Redesigning a small binder against a response regulator receiver protein, round by round

The target is a response regulator receiver protein from Thermobaculum terrenum.

Target sequence: MTWSKAGSPRYHNILIVEDEAPFRKILARNLSKHGLRVLEADTVAAALRTIESENPDLLLLDIHLPDDTGWELLRVLQRRGVEIPTIVVTAVRVPEARRREFQPLAMLIKPFPLDALLHHILGEEVSNG

Starting binder, our first template: DRERIELVKDVLAAYFNLVFDEMIVMRDEAEGRVAYEVVGRDKKTGKIDTFIVTPKELKALHAKVLARQ

Backbone model:
Amino acid sequence: MTWSKAGSPRYHNILIVEDEAPFRKILARNLSKHGLRVLEADTVAAALRTIESENPDLLLLDIHLPDDTGWELLRVLQRRGVEIPTIVVTAVRVPEARRREFQPLAMLIKPFPLDALLHHILGEEVSNG
Amino acid sequence: DRERIELVKDVLAAYFNLVFDEMIVMRDEAEGRVAYEVVGRDKKTGKIDTFIVTPKELKALHAKVLARQ
């Protein structure tokens, strides 16, 4: 169920999957300032456990993780029939085949302006309130 | 540390081809790793925005900027 009226965020429970701790913590802090519930995972395995226990409504997913690629996380979710909108946040350009295979909501290449990410999470015309 | 902060400012401005009126760079460290939170005002739009940059990303961007010369 999506609701896109001004002043209401589209997503509320965000899971950040990122192994670079200071990057992950800075990002989490900035998102939390917007009233979002922010969950963190630093591996594919940890992300899968958190998804199962906390049911986030959006993934912010780095492709390069220490135990596997972020693509494998998405593949596992597909096999389990779990659909969670995903924004890929990565330092490398993503092959078009991967984009077609997983159809992420957006793909942001690091470094990116935080406002671009917030646009996808909060929707247009959302103000800090 | 101060030299690295100035490098962050220069590389970001050059890479994004943007002119920032003001930039504040904050170094953050966690679990033995470092990242920079960069807050700047875009001169063109007047809008304040935030970037998060790791040393690995900074090195890659710096190389790309130098390669453009």

Nothing here was measured: the structures are computed models, and every effect described below rests on how favorable a structure prediction model judged the interface to be.

The first round tried I52F, on the binder's third strand. With this mutation, the binder was predicted to grip the target much worse, so I52 stayed. In the template, I52 sat against the target's F23, I26 and L27. F52 kept all three and also reached the target's N30 and L114, but two neighbors lost ground: binder R33 no longer touched the target's E20, and binder T54 came away from F23. More contacts at one position did not make a better interface. My inference is that the larger aromatic ring was too big for this spot.

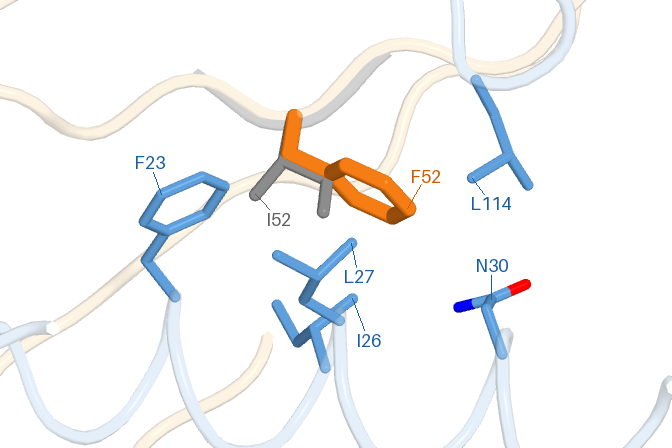
I52F in close-up, with the old side chain in gray, the new one in orange and the target's F23, I26, L27, N30 and L114 in blue. Dashes in these pictures mark polar contacts in a single prediction; a bond that most other predictions lack is treated as absent in the text.

Next came K47A, also on strand 3. With this mutation, predicted binding came out about equal to the template's, and the template was left unchanged. K47 had formed a salt bridge with the target's D115. Alanine has no charge to offer, and A47 made no steady contact with the target at all. Losing an ion pair at so little predicted cost suggests that this one contributed little to the modelled interface.

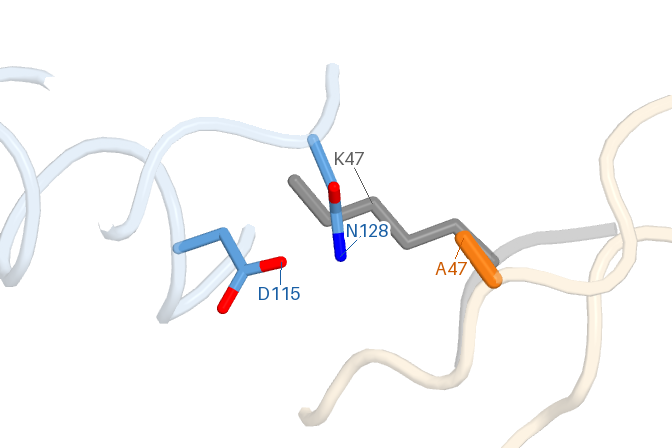
K47A in close-up, with the target's D115 and N128.

Another round paired E37M on strand 2 with V53R on strand 3. Here's my read on the pair: probably a large loss in affinity, and neither was kept. Binder E37 had touched the target's I26, formed a salt bridge with R29 and hydrogen-bonded to N30, while V53 had rested against P111. The model could not place either new side chain reliably, so there are no new contacts to interpret. Methionine cannot replace the charge of E37, and arginine puts a charge where a small nonpolar group had been. Either could have done harm, and the round does not separate them.

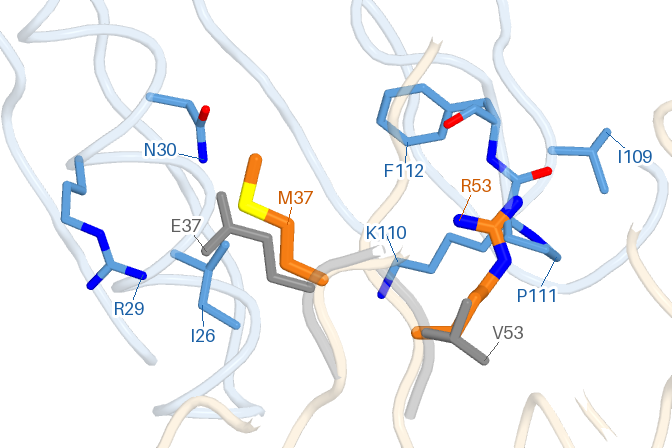
E37M and V53R laid onto the earlier design's pose, near the target's I26, R29, N30, K110 and P111.

The following round combined V39F on strand 2 with E57I on helix 2. Following these mutations, the binder was expected to bind the target more tightly, and both were carried into the template. Residue 39 had no steady contact with the target before or after. At 57, glutamate's salt bridge with the target's K110 gave way to isoleucine lying against both K110 and P111. A nonpolar side chain plausibly suits that proline better than a charged one. Still, the two mutations arrived together, so the gain cannot be assigned to either.

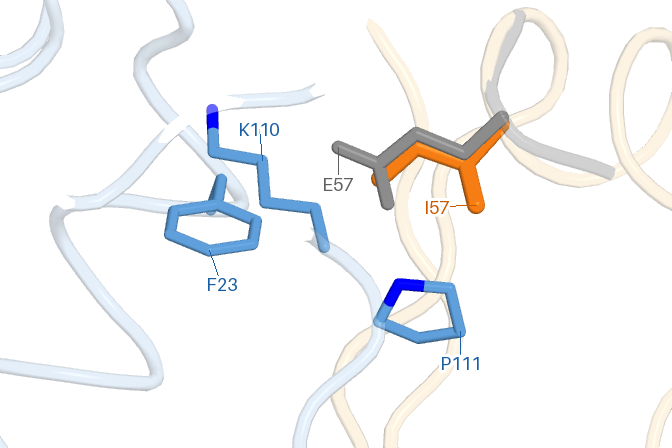
E57I in close-up, with the target's F23, K110 and P111.

L12E changed a residue on helix 1. With it, the binder was predicted to grip the target worse, and L12 was retained. L12 had made only a slight contact with the target's P111, and E12 made none. The surroundings shifted too. Binder Y15 gained P111 and M26 gained P22 and I26, but D28 lost both I26 and its salt bridge with R29, and A30 lost A21. A charged side chain is a poor partner for proline, which may be part of the reason.

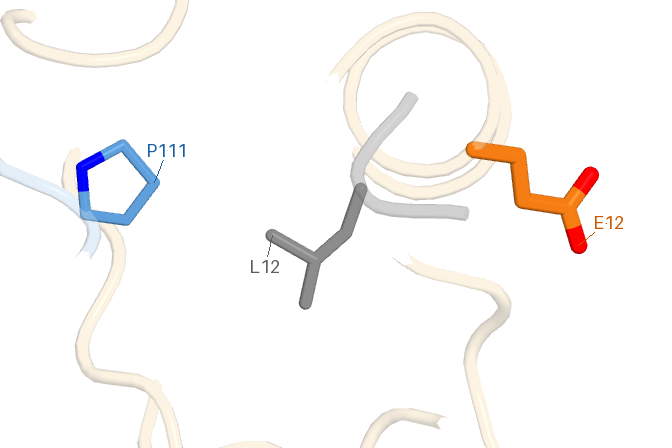
L12E in close-up, with the target's P111.

Then E29L on strand 1 was tried with E37S on strand 2. Predicted binding came out weaker than for the template, and both positions reverted. Residue 29 was marginal either way, glancing against the target's P22 as glutamate and R29 as leucine. At 37, serine was too short and uncharged to replace glutamate: the salt bridge with R29 and the hydrogen bond to N30 both vanished, leaving a faint touch on I26. Nearby, binder E31 swapped its salt bridge from the target's R24 to K25. The losses at 37 are the likelier cause, though the pair was never split.

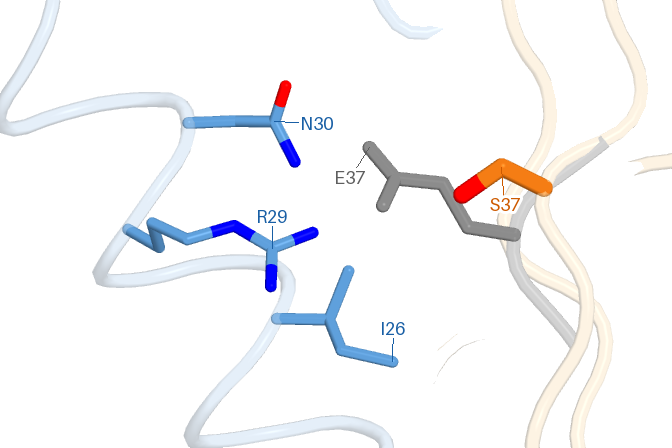
E37S in close-up, with the target's I26, R29 and N30.

A35W replaced a small residue on strand 2 with the bulkiest one available. Here's my read on A35W: probably a large loss in affinity, so alanine stayed. A35 had rested against the target's P22. The model found no dependable position for W35, which would fit a site with too little room for so large a side chain.

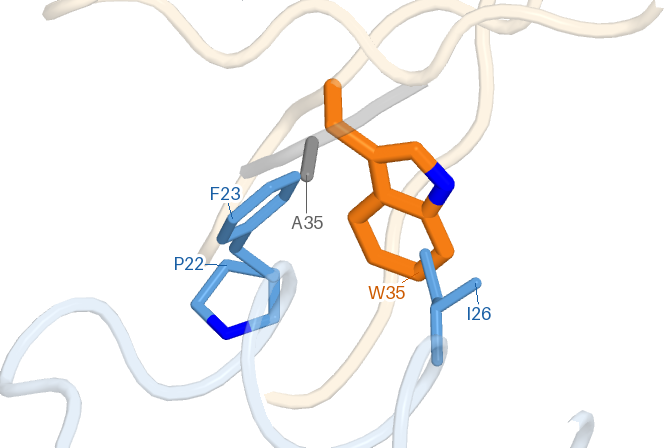
A35W in close-up, with the target's P22, F23 and I26.

Y36R came next, one residue along the same strand. Following this mutation, the binder was expected to bind the target much less tightly, and Y36 was kept. Residue 36 itself explains little, since tyrosine and arginine both made only a slight contact with the target's I26. The visible damage was nearby: binder D28 lost I26 and its salt bridge with R29, and A30 lost A21. Why this swap should disturb them is not clear from the contacts.

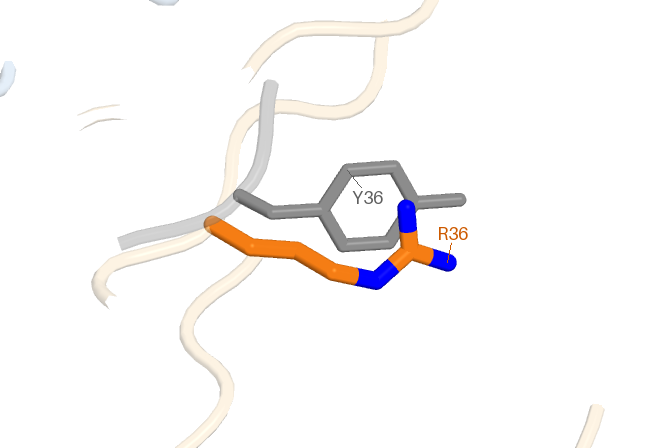
Y36R in close-up, with no target residue near enough to be drawn.

I57F revisited helix 2. With this mutation, the binder was predicted to grip the target worse, so I57 remained. Isoleucine had rested against the target's K110 and P111, whereas F57 held no steady contact with the target. Binder D49 also lost a hydrogen bond to the backbone of D115. Both side chains are nonpolar, so size or shape is the likelier problem.

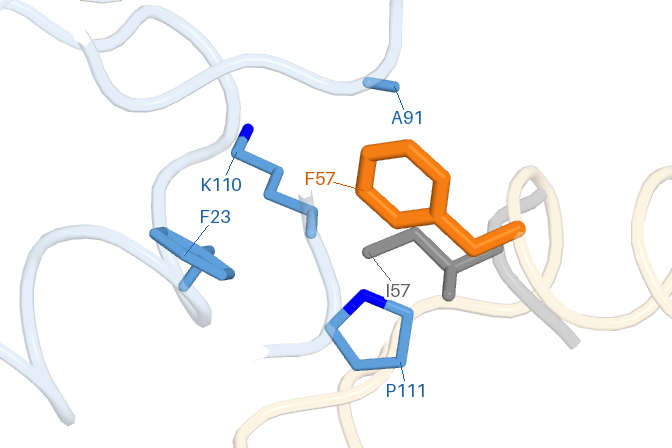
I57F in close-up, with the target's F23, A91, K110 and P111.

D28L altered strand 1. With it, predicted binding came out stronger than for the template, and L28 was carried forward. D28 had touched the target's I26 and formed a salt bridge with R29. Leucine gave up that ion pair, kept I26 and added P22. With two nonpolar target residues beside it, a nonpolar side chain was probably worth more here than the charge.

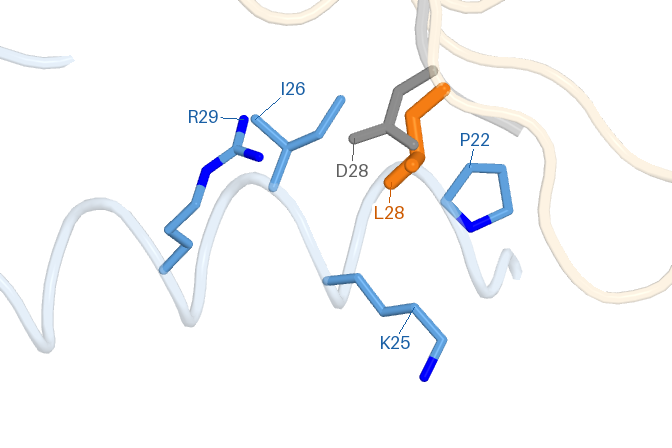
D28L in close-up, with the target's P22, K25, I26 and R29.

R33Y went into strand 2. Here's my read on R33Y: probably a large loss in affinity, so arginine stayed. R33 had paired with the target's D19 while lying against P22. Y33 kept P22 but could not form a salt bridge, and neighboring A30 lost its contacts with A21, P22 and K25. An acidic patch on the target favors a positive charge, and tyrosine has none.

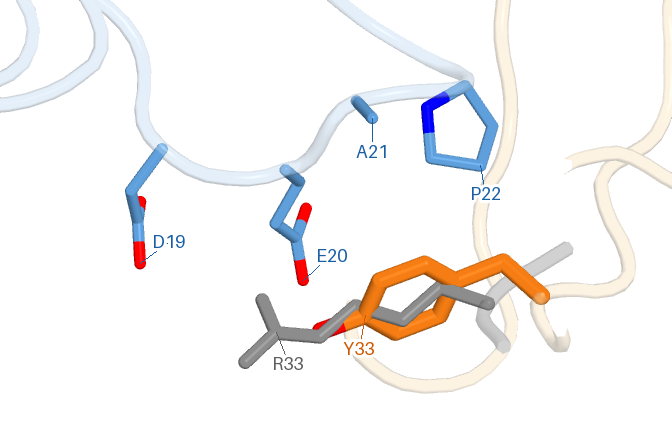
R33Y in close-up, with the target's D19, E20, A21 and P22.

The next round joined E31L, in a loop, with F51M on strand 3. Following these mutations, the binder was expected to bind the target much less tightly, and neither was adopted. Residue 31 touched the target's A21 both before and after. F51 had rested against F112 and P113, and M51 kept only P113. Binder A30 also lost A21. Losing an aromatic side chain next to the target's F112 may have hurt, but the round cannot say how much of the damage belongs to each mutation.

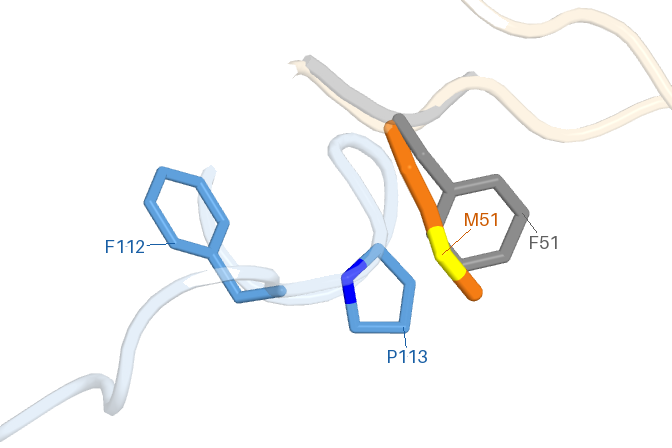
F51M in close-up, with the target's F112 and P113.

T50M changed the middle of strand 3. With it, the binder was predicted to grip the target worse, and T50 stayed. The position's own contacts survived: the backbone hydrogen bond with the target's L114 and the contact with that same residue. Elsewhere, binder F51 gained P111 and E37 lost its hydrogen bond to N30. Methionine's extra length may have crowded the site, though the contacts only hint at it.

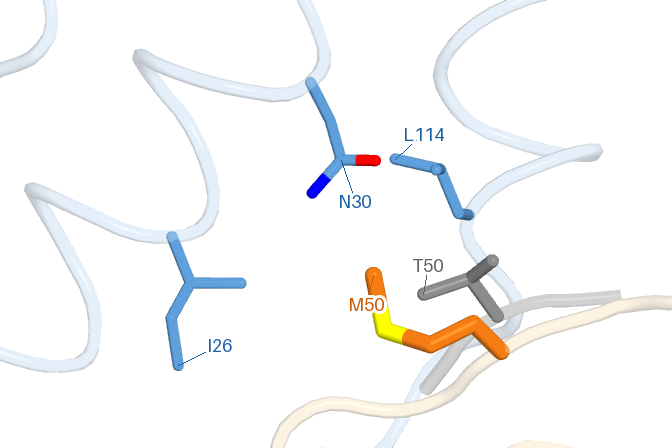
T50M in close-up, with the target's I26, N30 and L114.

R33Y then returned, this time with D49N on strand 3. Predicted binding came out much weaker than for the template, and both were dropped. As before, Y33 kept the target's P22 and lost the salt bridge with D19. D49 had hydrogen-bonded to the backbone of L114 and D115, despite sitting near the like charge of D115. N49 lost those bonds and only grazed P113. Because R33Y alone had already been predicted to cost a great deal, this round tells us little about D49N.

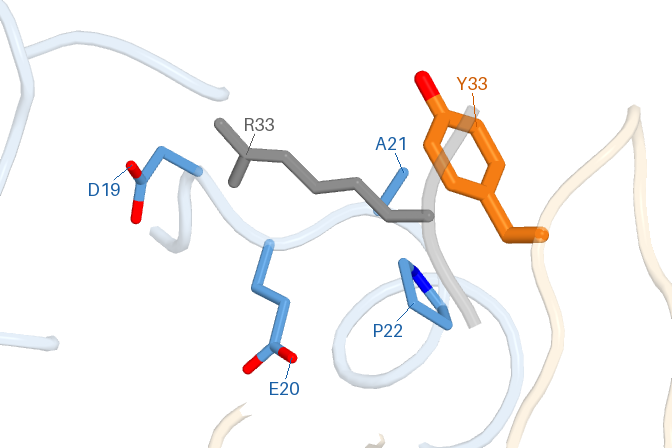
R33Y in close-up, from the round that also carried D49N, with the target's D19, E20, A21 and P22.

A30W put a large aromatic residue on strand 1. Here's my read on A30W: probably a loss in affinity, so A30 was retained. W30 touched the same target residues as alanine had, A21, P22 and K25. Its neighbors did less well, as binder E31 lost A21 and R33 lost its salt bridge with D19. The added bulk may have pushed them out of place.

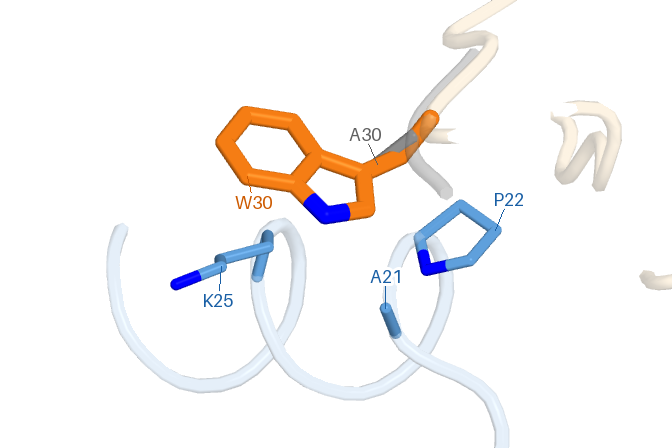
A30W in close-up, with the target's A21, P22 and K25.

A35I tested a more modest enlargement at position 35. Following this mutation, the binder was expected to bind the target much less tightly, and alanine stayed again. I35 kept the target's P22 and gained I26, yet the rest of the interface suffered: binder F16 lost P111, L28 lost P22 and A30 lost A21, against one new contact between F51 and P111. Even this much extra size appears to be too much here.

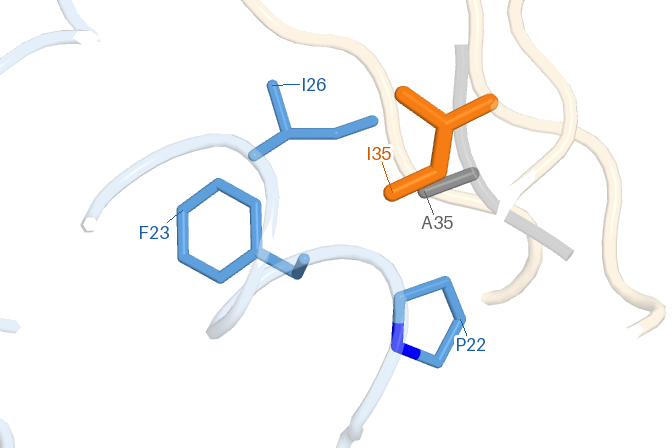
A35I in close-up, with the target's P22, F23 and I26.

E31K in the loop was paired with Y36T on strand 2. With both in place, the binder was predicted to grip the target much worse, and neither was kept. Both residues held their own contacts, 31 with the target's A21 and 36 faintly with I26. The losses were at binder R33, whose salt bridge with D19 broke, and at D49, whose hydrogen bonds to the backbone of L114 and D115 disappeared. Lysine also brought a positive charge close to the target's R24, which may not have helped. The two effects remain tangled.

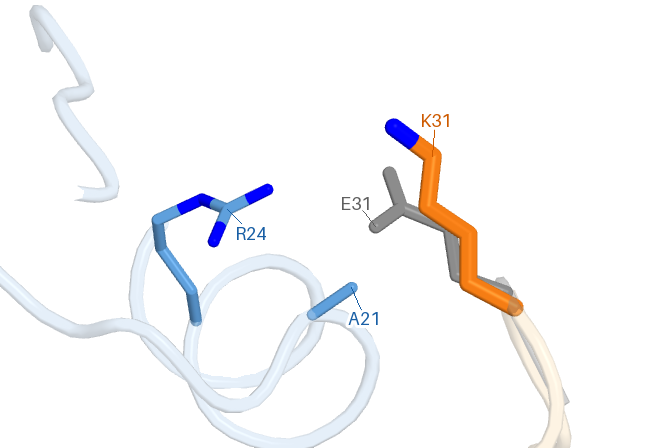
E31K in close-up, with the target's A21 and R24.

F20R changed a loop residue. With it, predicted binding came out stronger than for the template, and R20 was carried forward. Neither phenylalanine nor arginine touched the target steadily. The only recorded change was at binder V53, which gained a contact with P111. That is a thin explanation, and the cause remains open.

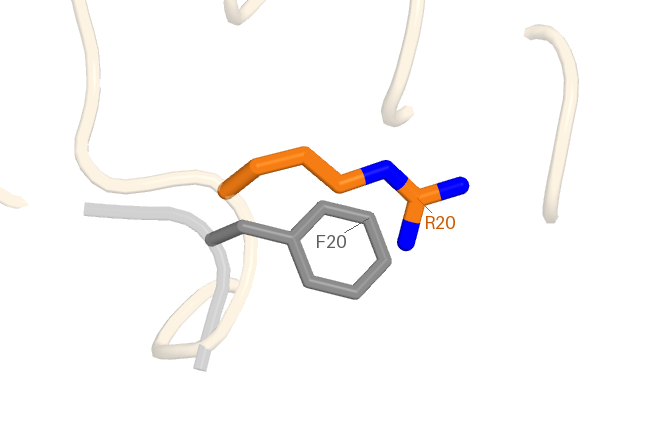
F20R in close-up, with no target residue near enough to be drawn.

T50I returned to the middle of strand 3. Here's my read on T50I: probably no real difference, so threonine was left in place. I50 kept both the backbone hydrogen bond with the target's L114 and the contact with that residue, while binder V53 lost P111. The position seems to tolerate a swap from a polar side chain to a nonpolar one.

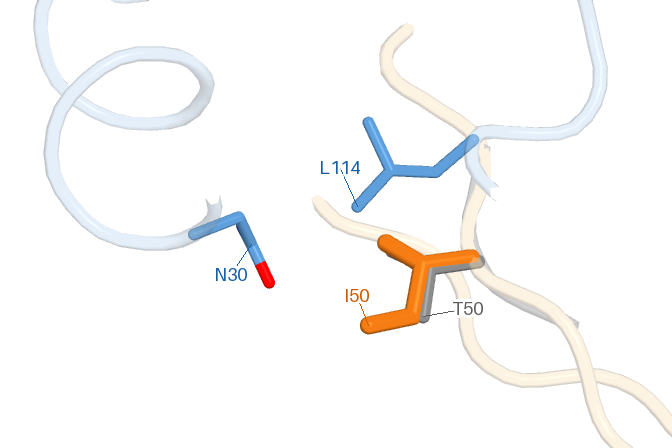
T50I in close-up, with the target's N30 and L114.

The best design overall was therefore the template carrying V39F, E57I, D28L and F20R. It was predicted to bind far better than the starting binder.

Final binder: DRERIELVKDVLAAYFNLVRDEMIVMRLEAEGRVAYEVFGRDKKTGKIDTFIVTPKILKALHAKVLARQ

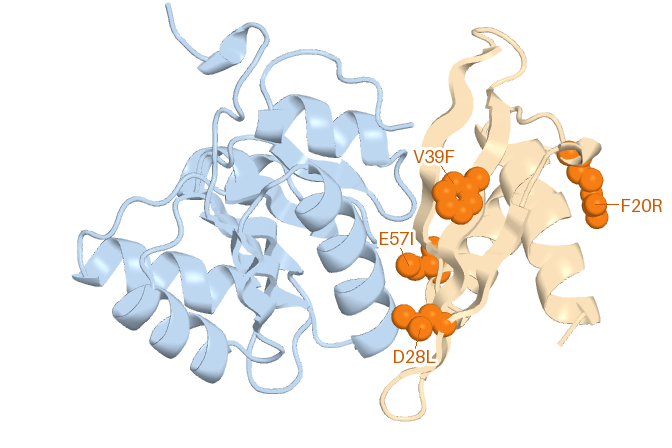
The whole final complex, with the target in pale blue, the binder in pale orange and the side chains that differ from the start shown as orange spheres.

What does this target want from a binder? Around its F23, I26, L27 and P22, the predictions favor nonpolar side chains of moderate size: leucine at 28 and isoleucine, not phenylalanine, at 52. Alanines 30 and 35 should stay small, since every enlargement tried there was predicted to hurt.

Around K110 and P111, isoleucine at 57 looks better than phenylalanine, although its gain over glutamate came alongside V39F. A charge at 12 was unfavorable. F16, V53 and L61 also meet P111, but only V53 was mutated, and never alone.

Charge matters in selected places. The predictions favor arginine at 33, facing the target's acidic D19 and E20. They also lean toward glutamate at 37, near R29 and N30, though both replacements there came with other mutations. The salt bridge from K47 looked dispensable, and the one from D28 was worth giving up for leucine.

At 50, threonine and isoleucine looked equivalent, and methionine worse. Keeping F51 beside F112 and P113, E31 beside A21, and D49 near L114 and D115 is prudent, but those positions were tested only in combination. Y36 is best left alone, even though its contacts do not show why. Above all, avoid judging a mutation by its own new contacts: several kept or added them while the predicted interface around them weakened.